The target is small nuclear ribonucleoprotein G: MSKAHPPKLKKFMDRKLSLKLNGGRHVQGILWMFNPFMNLVIDECVEMATSRQQNNIGMVVIQGNSLIMLETLEQV

The starting design is a 72-residue minibinder: SPEERLREALRVVNRYAPLLSDEVVSKARRLINRQLSGRGIVIGASSPEEPAATVSDLVLQKLRPEIAARLQ

Folding the sequences together gives this model.
């Protein structure tokens, strides 16, 4: 169920991330904290319902079993 | 109990607040209090009863290295 976890989430602390979740859900927000089980606290979280429709969720916890992929939006 | 874990985490935040940034203290308090009041938002496919333990663990994971650094 869990994907292979990245070994160094610490480098992404306080950076804006794009997260792909189970069920085709896509959210973006700022990584506030994580634990070894890939549970994340995402601040200022916005769910991308469509390319033009975004839902502001605020501070959320994302359990690691729902995470498919994560990438930073602030890296070139 | 999950509720007791959240209250213990909140006590840790409050005890060590002078050593922590205002942002960390404010966000940790908000996260814990939202979970205690049932207003926390948790996205996941598994048990909803686990969010309290998850929130407590995440807050403590955030705080422990900062507290340890100030005590060293």
């Amino acid at each position: 169920m869990s994907k292979a976890h990245p070994p160094k989430l610490k480098k992404f602390m306080d950076r804006k991330l794009s997260l792909k979740l189970n069920g085709g859900r896509h959210v973006q927000g700022i990584l506030w904290m994580f634990n070894p089980f890939m549970n994340l606290v995402i601040d200022e979280c916005v769910e991308m319902a469509t390319s033009r429709q975004q839902n502001n969720i605020g501070m959320v916890v994302i359990q690691g079993n729902s995470l498919i992929m994560l990438e930073t939006l602030e890296q070139v | 109990s999950p509720e007791e874990r959240l209250r213990e985490a909140l006590r840790v935040v409050n005890r060590y607040a002078p050593l922590l940034s205002d942002e960390v203290v404010s966000k940790a308090r908000r996260l814990i209090n939202r979970q205690l009041s049932g207003r926390g938002i948790v996205i996941g496919a598994s048990s909803p009863e686990e969010p309290a333990a998850t929130v407590s663990d995440l807050v403590l994971q955030k705080l422990r290295p900062e507290i340890a650094a100030r005590l060293q």

The site lies mostly on the target's strands. A binder loop runs alongside target V60 to Q63, with I41 and I43 forming backbone hydrogen bonds to it. Binder helix 2 rests against target W32, V41, D43 and M59, while helix 3 covers target W32 to N35, N39 and V41. All structures and effects on binding described here are computed predictions, not measurements. Mutations are always in the binder, and each trial builds on the best design so far, the incumbent.

Trial 1 makes Q61V in helix 3, where the glutamine only grazes target M33 to P36. Predicted affinity roughly matches the incumbent's, and the mutation is not kept. The valine settles against target N35, while binder L58 loses target V41 and binder E50 and T54 reach target Q63. These shifts may simply offset one another.

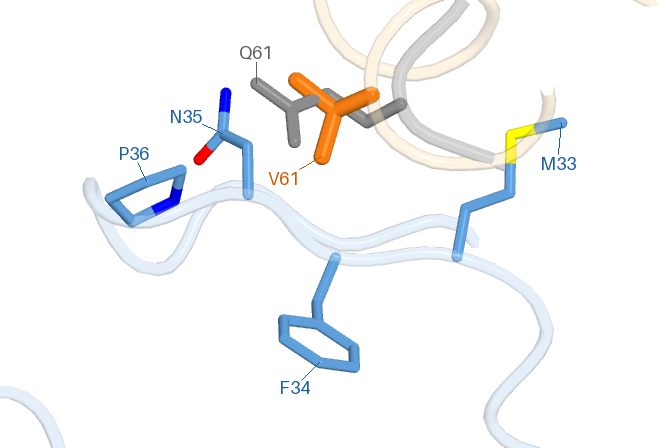
Q61V with target M33, F34, N35 and P36, showing the old side chain in gray, the new one in orange and target residues in blue. These views use one predicted model apiece and draw its polar contacts as dashes; the text goes by what most predictions agree on, which may be fewer bonds.

Trial 2, K27I, replaces a helix 2 lysine that lies against target W32 and M59 and forms a salt bridge with target D43. The variant is predicted to perform worse than the incumbent. Isoleucine contacts target W32 and M33 but gives up D43 and M59, and binder K62 loses its hold on target W32. The site probably rewards lysine's combination of reach and positive charge.

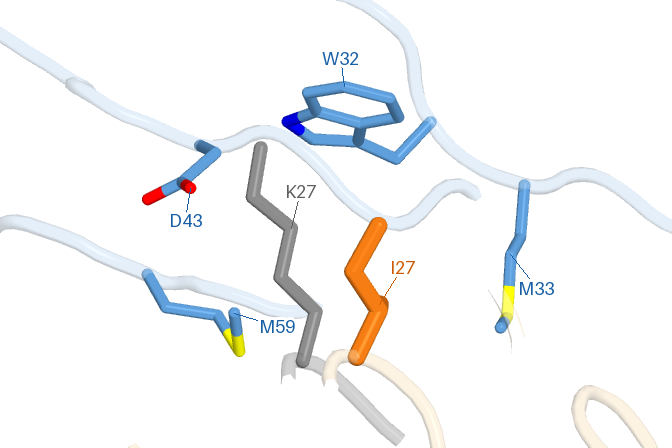
K27I with target W32, M33, D43 and M59.

Trial 3 is G44T+V55Y+Q61V. The old residues make only glancing contact: loop G44 with target Q63, N65 and S66, helix 3 V55 with target V61, and Q61 with target M33 to P36. When these are applied, modelled binding weakens sharply, and the binder cannot be placed reliably. Since Q61V alone is neutral, crowding from the added bulk at 44 or 55 is a plausible cause.

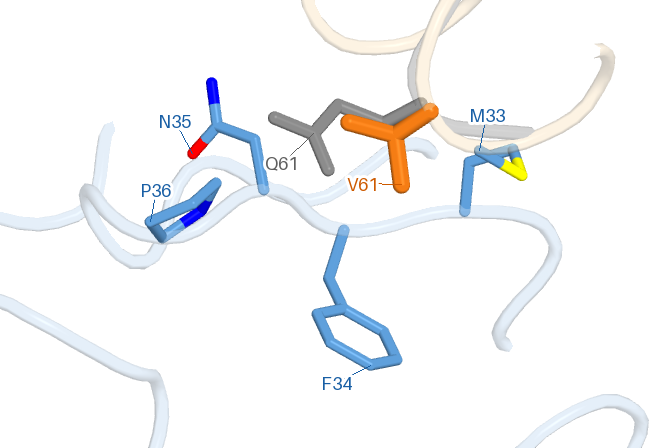
Q61V beside target M33, F34, N35 and P36.

Trial 4 is R30V+A45K+D57L. Helix 2 R30 skims target D43 and M59, loop A45 skims target N65, and helix 3 D57 just reaches target N35. With these applied, binding is predicted to be maintained, and the incumbent stays. V30 and L57 make no lasting contact, K45 remains marginal, and binder V42 loses target V61. The mutated positions seem to contribute little here.

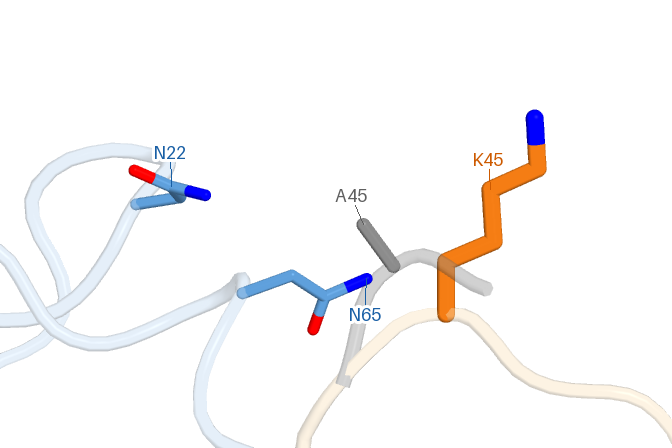
A45K with target N22 and N65.

Trial 5, P65I, replaces a helix 3 proline that has no stable contact with the target. Under this mutation the interface is expected to become stronger, and the variant becomes the incumbent. Isoleucine rests against target M33, and binder E50 picks up target Q63. A hydrophobic partner for the methionine is the likely benefit, though removing proline may also steady the helix.

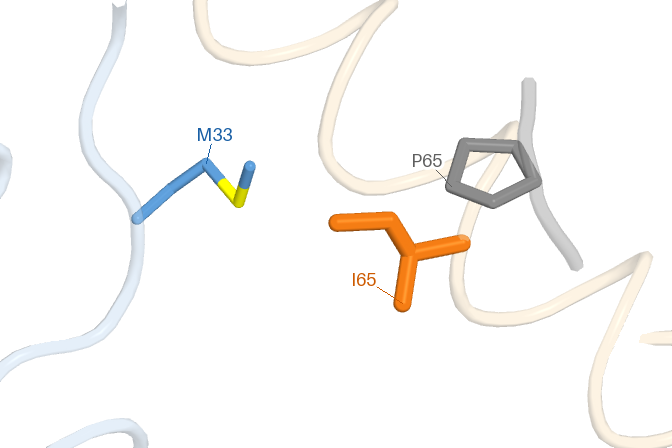
P65I with target M33.

Trial 6 is I43L+L58M+Q61F. Loop I43 sits against target L21 and I62, helix 3 L58 nestles among target M33, F34, N35, N39 and V41, and Q61 brushes target M33 to P36. The resulting binder is predicted to engage far less tightly than the incumbent. L43 keeps the same partners, M58 adds target L40, and F61 meets target N35 and P36. However, binder I65 loses target M33 and binder D57 loses a hydrogen bond to target N35, suggesting that helix 3 is seated less well.

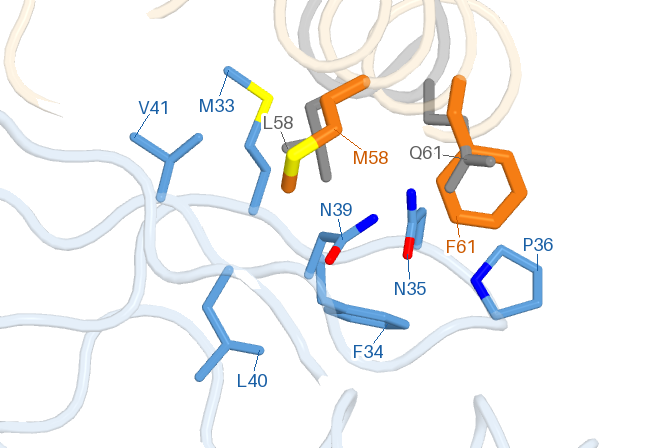
L58M+Q61F with target M33 to P36 and N39 to V41.

Trial 7, A28G, removes a helix 2 methyl group at the fringe of target W32. Computed affinity is about level with the incumbent's, so alanine stays. Glycine is equally peripheral, and binder Q61 gains contact with target M33. The methyl group appears to matter little.

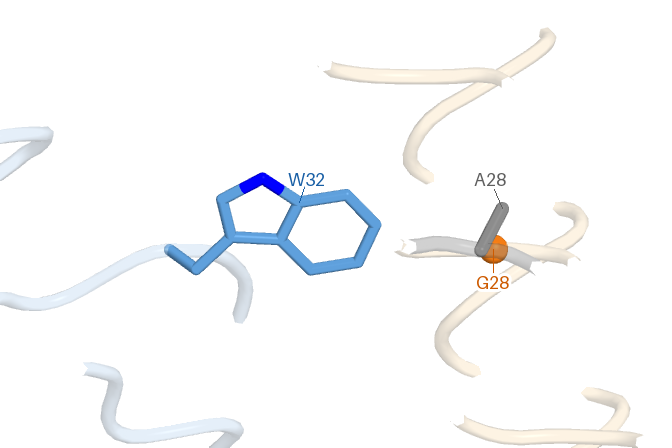
A28G with target W32.

Trial 8 is R39E+E50D+S56V. Loop R39 and helix 3 S56 have no regular target partner, while helix 3 E50 leans on target Q63. Against the target, the variant is predicted to outperform the incumbent, and all three mutations carry forward. None of the new residues holds a contact. Instead, binder R34 gains hydrogen bonds to the backbone of target I57 and M59, and L58 reaches target V61, although the loop loses some packing. The benefit looks indirect and cannot be assigned to one mutation.

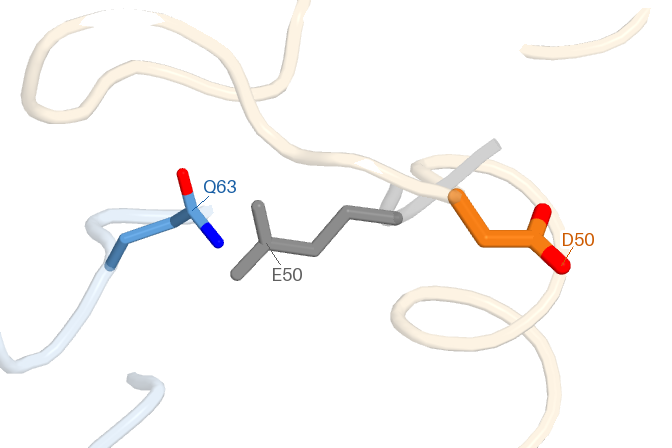
E50D with target Q63.

Trial 9 is I43S+L58M+K62I. I43 contacts target V60 and I62 and pairs with the backbone of target V61 and Q63. L58 occupies the patch around target F34 and V41, and helix 3 K62 lies along target W32 and M33, hydrogen bonding to the W32 backbone. When these are applied, predicted binding weakens. S43 trades its contacts for a backbone hydrogen bond to target R25, and binder G40 replaces I41 in pairing with target V61. M58 swaps target V61 for M33, and I62 keeps the packing without the hydrogen bond. The loop may slip without its hydrophobic anchor, though no mutation is isolated.

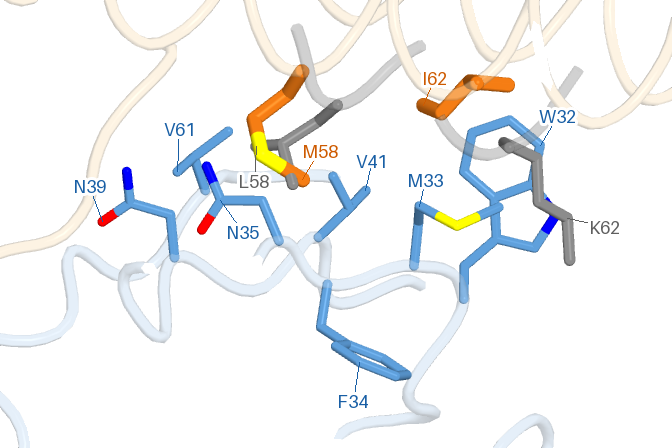
L58M+K62I with target W32 to N35, N39, V41 and V61.

Trial 10 is R34Q+A45I+L58F. Helix 2 R34 bonds to the backbone of target I57 and M59, A45 grazes target Q63 and S66, and L58 contacts target F34, N35, N39, V41 and V61. With these applied, binding is expected to be reduced. Q34 keeps only the M59 bond, and I45 stays marginal. F58 adds target M33 and L40 but loses V61, while binder T54 and D57 release target N39 and N35. The shorter residue at 34, or a ring nudging helix 3, could be responsible.

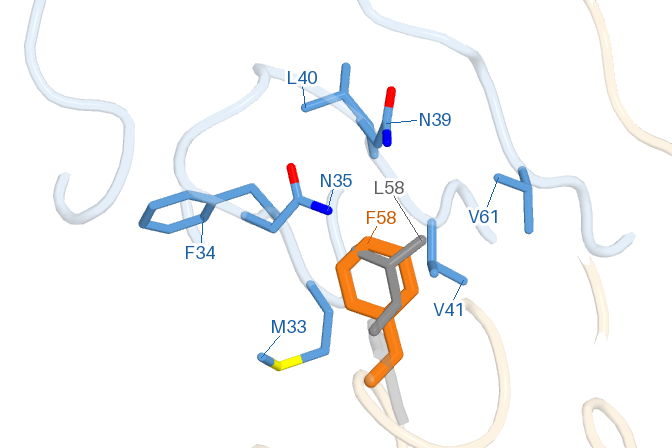
L58F with target M33 to N35, N39 to V41 and V61.

Trial 11 is A28I+I41W+L58Y. A28 borders target W32, I41 rests on target V60 and pairs with the V61 backbone, and L58 sits in its usual patch. Under these mutations the modelled interface becomes much weaker. No dependable binding arrangement emerges. All three side chains grow, so overcrowding is plausible, but this trial cannot say where.

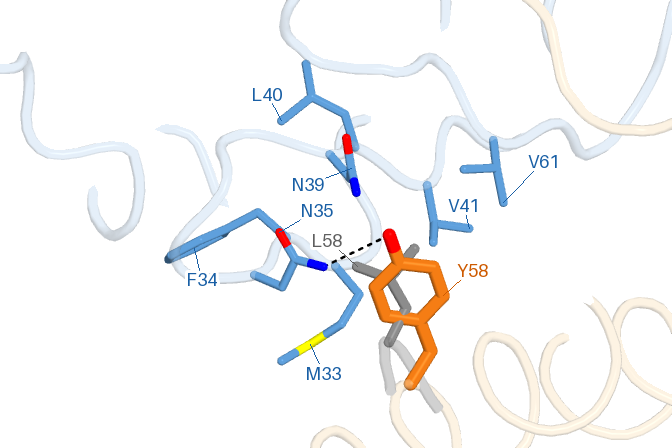
L58Y with target M33 to N35, N39 to V41 and V61.

Trial 12, K27H, changes the lysine that spans target W32 and M59 and pairs with the charge of target D43. The binder bearing it is predicted to engage less tightly than the incumbent. Histidine keeps those neighbors, but the salt bridge becomes a hydrogen bond. New links from binder R30 to target D43 and from binder E23 to target W32 apparently do not compensate. Histidine is mostly neutral, so this result, like K27I, points to a need for positive charge at 27.

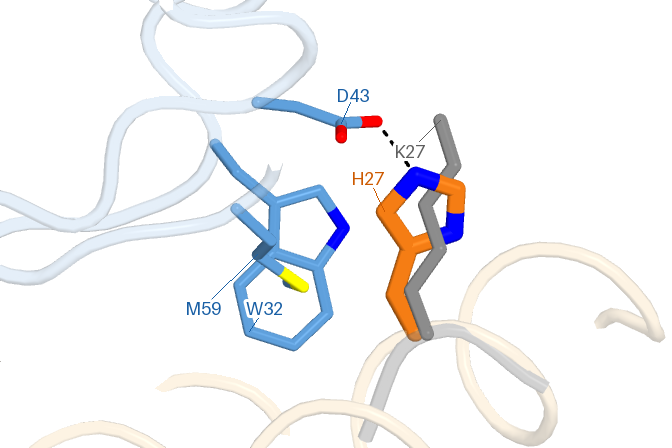
K27H with target W32, D43 and M59.

Trial 13 is I41F+P48Q+Q61W. I41 holds target V60 and V61, P48 in helix 3 has no lasting contact, and Q61 skims target M33 and F34. Predicted affinity falls far below the incumbent's. Yet F41 keeps its partners and adds target I57, W61 lies against target M33, and Q48 stays free. The contacts do not explain the loss.

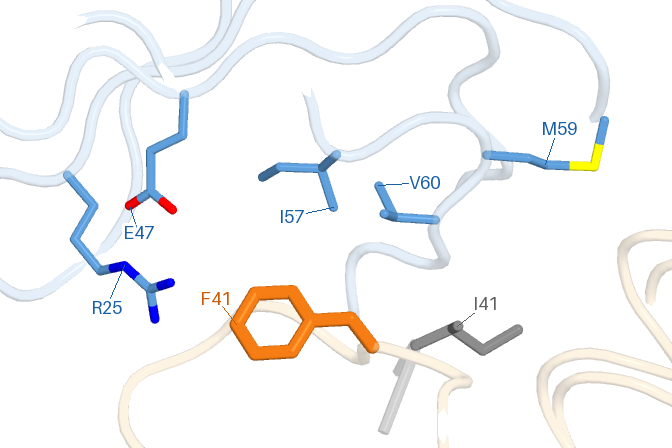
I41F with target R25, E47, I57, M59 and V60.

Trial 14 makes L58Y alone, at the leucine surrounded by target F34, N35, N39, V41 and V61. The variant is predicted to perform far worse than the incumbent, and its position on the target becomes uncertain. This mutation would therefore suffice to explain trial 11. The patch probably cannot accommodate a rigid ring tipped with a hydroxyl. Methionine and phenylalanine do preserve a defined complex, but appear only in losing combinations.

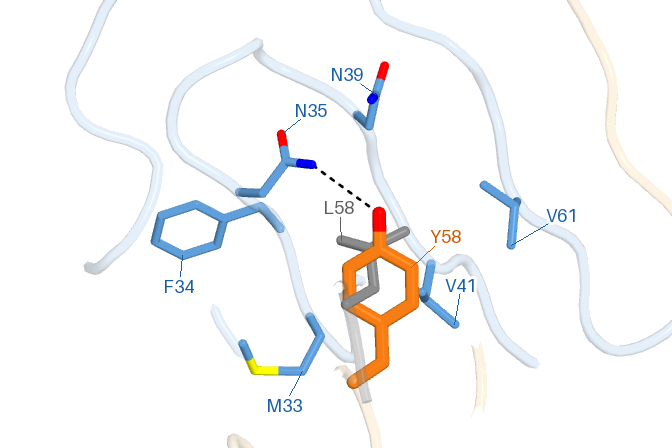
L58Y with target M33, F34, N35, N39, V41 and V61.

Trial 15 is E23K+R34N+V42A. Helix 2 E23 has no stable partner, R34 bonds to the backbone of target I57 and M59, and loop V42 touches target V61 and Q63. When these are applied, binding is expected to weaken. Neither K23 nor N34 holds the target, and A42 only brushes target V61. Lost reach at 34 would agree with trial 10, though reduced packing at 42 may matter as much.

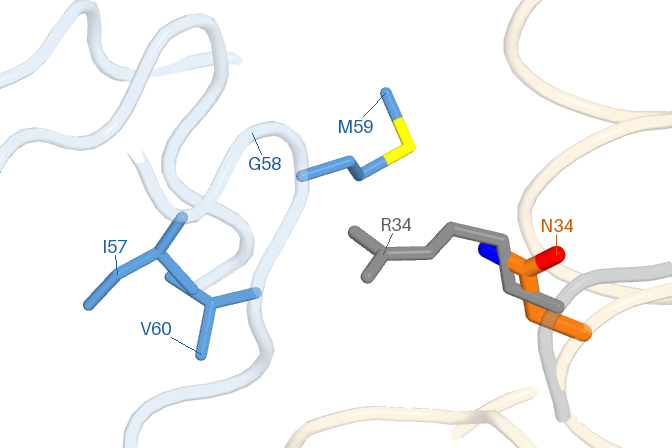
R34N with target I57, G58, M59 and V60.

Trial 16 is Y16L+P51E+L60G, with the first in helix 1 and the others in helix 3. None of the old residues consistently touches the target. With these applied, predicted binding is enhanced, and the variant becomes the incumbent. The new residues also stay off the interface. Binder E23 and the A45 backbone gain hydrogen bonds to target W32 and Q63 respectively, and I43 regains target L21, while some packing on target V60, V61 and Q63 is lost. A subtle adjustment of the binder's fold is possible, but no direct contact accounts for the gain.

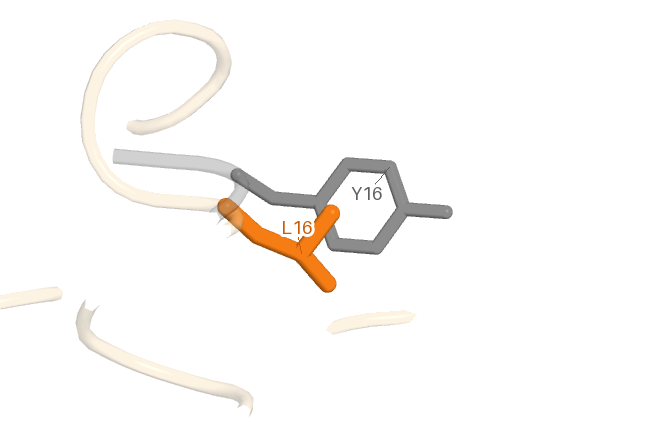
Y16L, with no target residue near enough to be drawn.

Trial 17 is A28I+V42I+A45Y. A28 borders target W32, V42 contacts target V61, and the A45 backbone bonds to target Q63. Under these mutations the computed interface becomes weaker. I28 now presses on target W32 and I42 keeps its partner, but Y45 loses the hydrogen bond. Binder E23, L31 and R34 also lose target W32, V41 and I57 respectively. Extra bulk may displace both helix 2 and the loop.

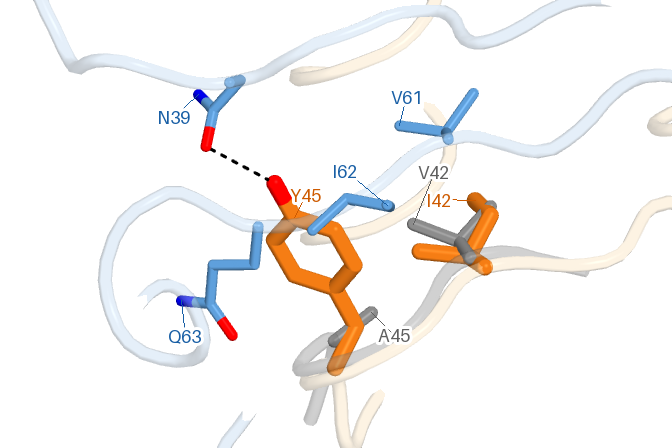
V42I+A45Y with target N39, V61, I62 and Q63.

Trial 18 is K27I+G44S+K62V. K27 forms the salt bridge with target D43, G44 grazes target Q63 and S66, and K62 holds target W32 and M33. The binder bearing these is predicted to engage far less tightly than the incumbent. S44 gains a hydrogen bond to target S66, but I27 loses the salt bridge, V62 retains only target M33, and binder T54 and D57 release target N39 and N35. K27I is unfavorable alone, and removing the other lysine probably compounds the damage.

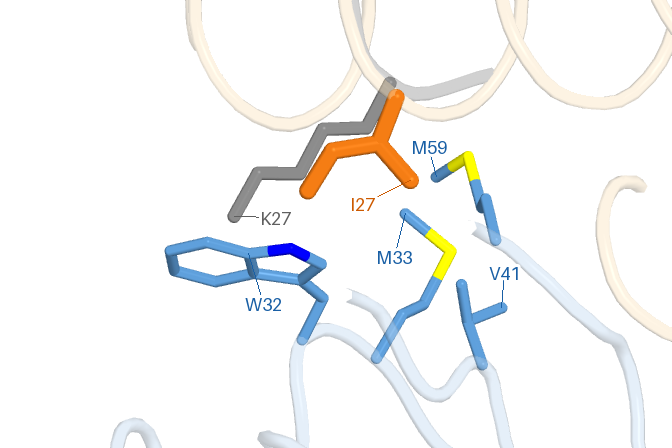
K27I with target W32, M33, V41 and M59, the old binder overlaid on the new pose.

The best design is the incumbent from trial 16, carrying Y16L+R39E+E50D+P51E+S56V+L60G+P65I, and it is predicted to bind far better than the start.

Its sequence is: SPEERLREALRVVNRLAPLLSDEVVSKARRLINRQLSGEGIVIGASSPEDEAATVVDLVGQKLRIEIAARLQ

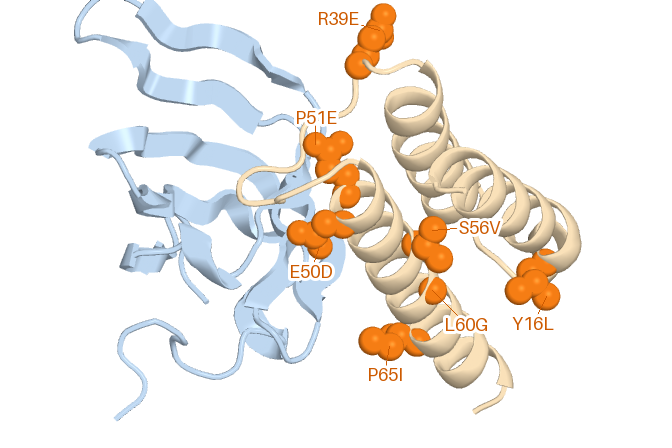
The final complex, with the target in pale blue, the binder in pale orange and side chains that differ from the start as orange spheres.

The predictions favor a binder whose loop pairs with the backbone of target V61 and Q63, supported by medium-sized hydrophobic side chains: I41 against target I57 and V60, V42 against target V61, and I43 against target L21 and I62. On helix 2 they favor a long, positive residue at 27 for target D43 and an arginine at 34 that reaches the backbone of target I57 and M59. Binder L31 supplies packing between them, though it is never varied.

On helix 3 the predictions favor leucine at 58 for the patch around target F34 and V41, lysine at 62 for target W32, and a hydrophobic residue at 65 for target M33. P65I is the only gain traced to a single mutation. The others come in groups, mostly away from the interface, so such positions deserve attention too.

The clearest things to avoid are tyrosine at 58 and loss of the charge at 27. Combined mutations also argue, less directly, against aromatic residues at 41 and 61, a small polar residue at 43, and shorter side chains at 34 and 62. Larger residues often add contacts while predicted binding falls, so new packing looks most useful where it leaves the existing anchors in place.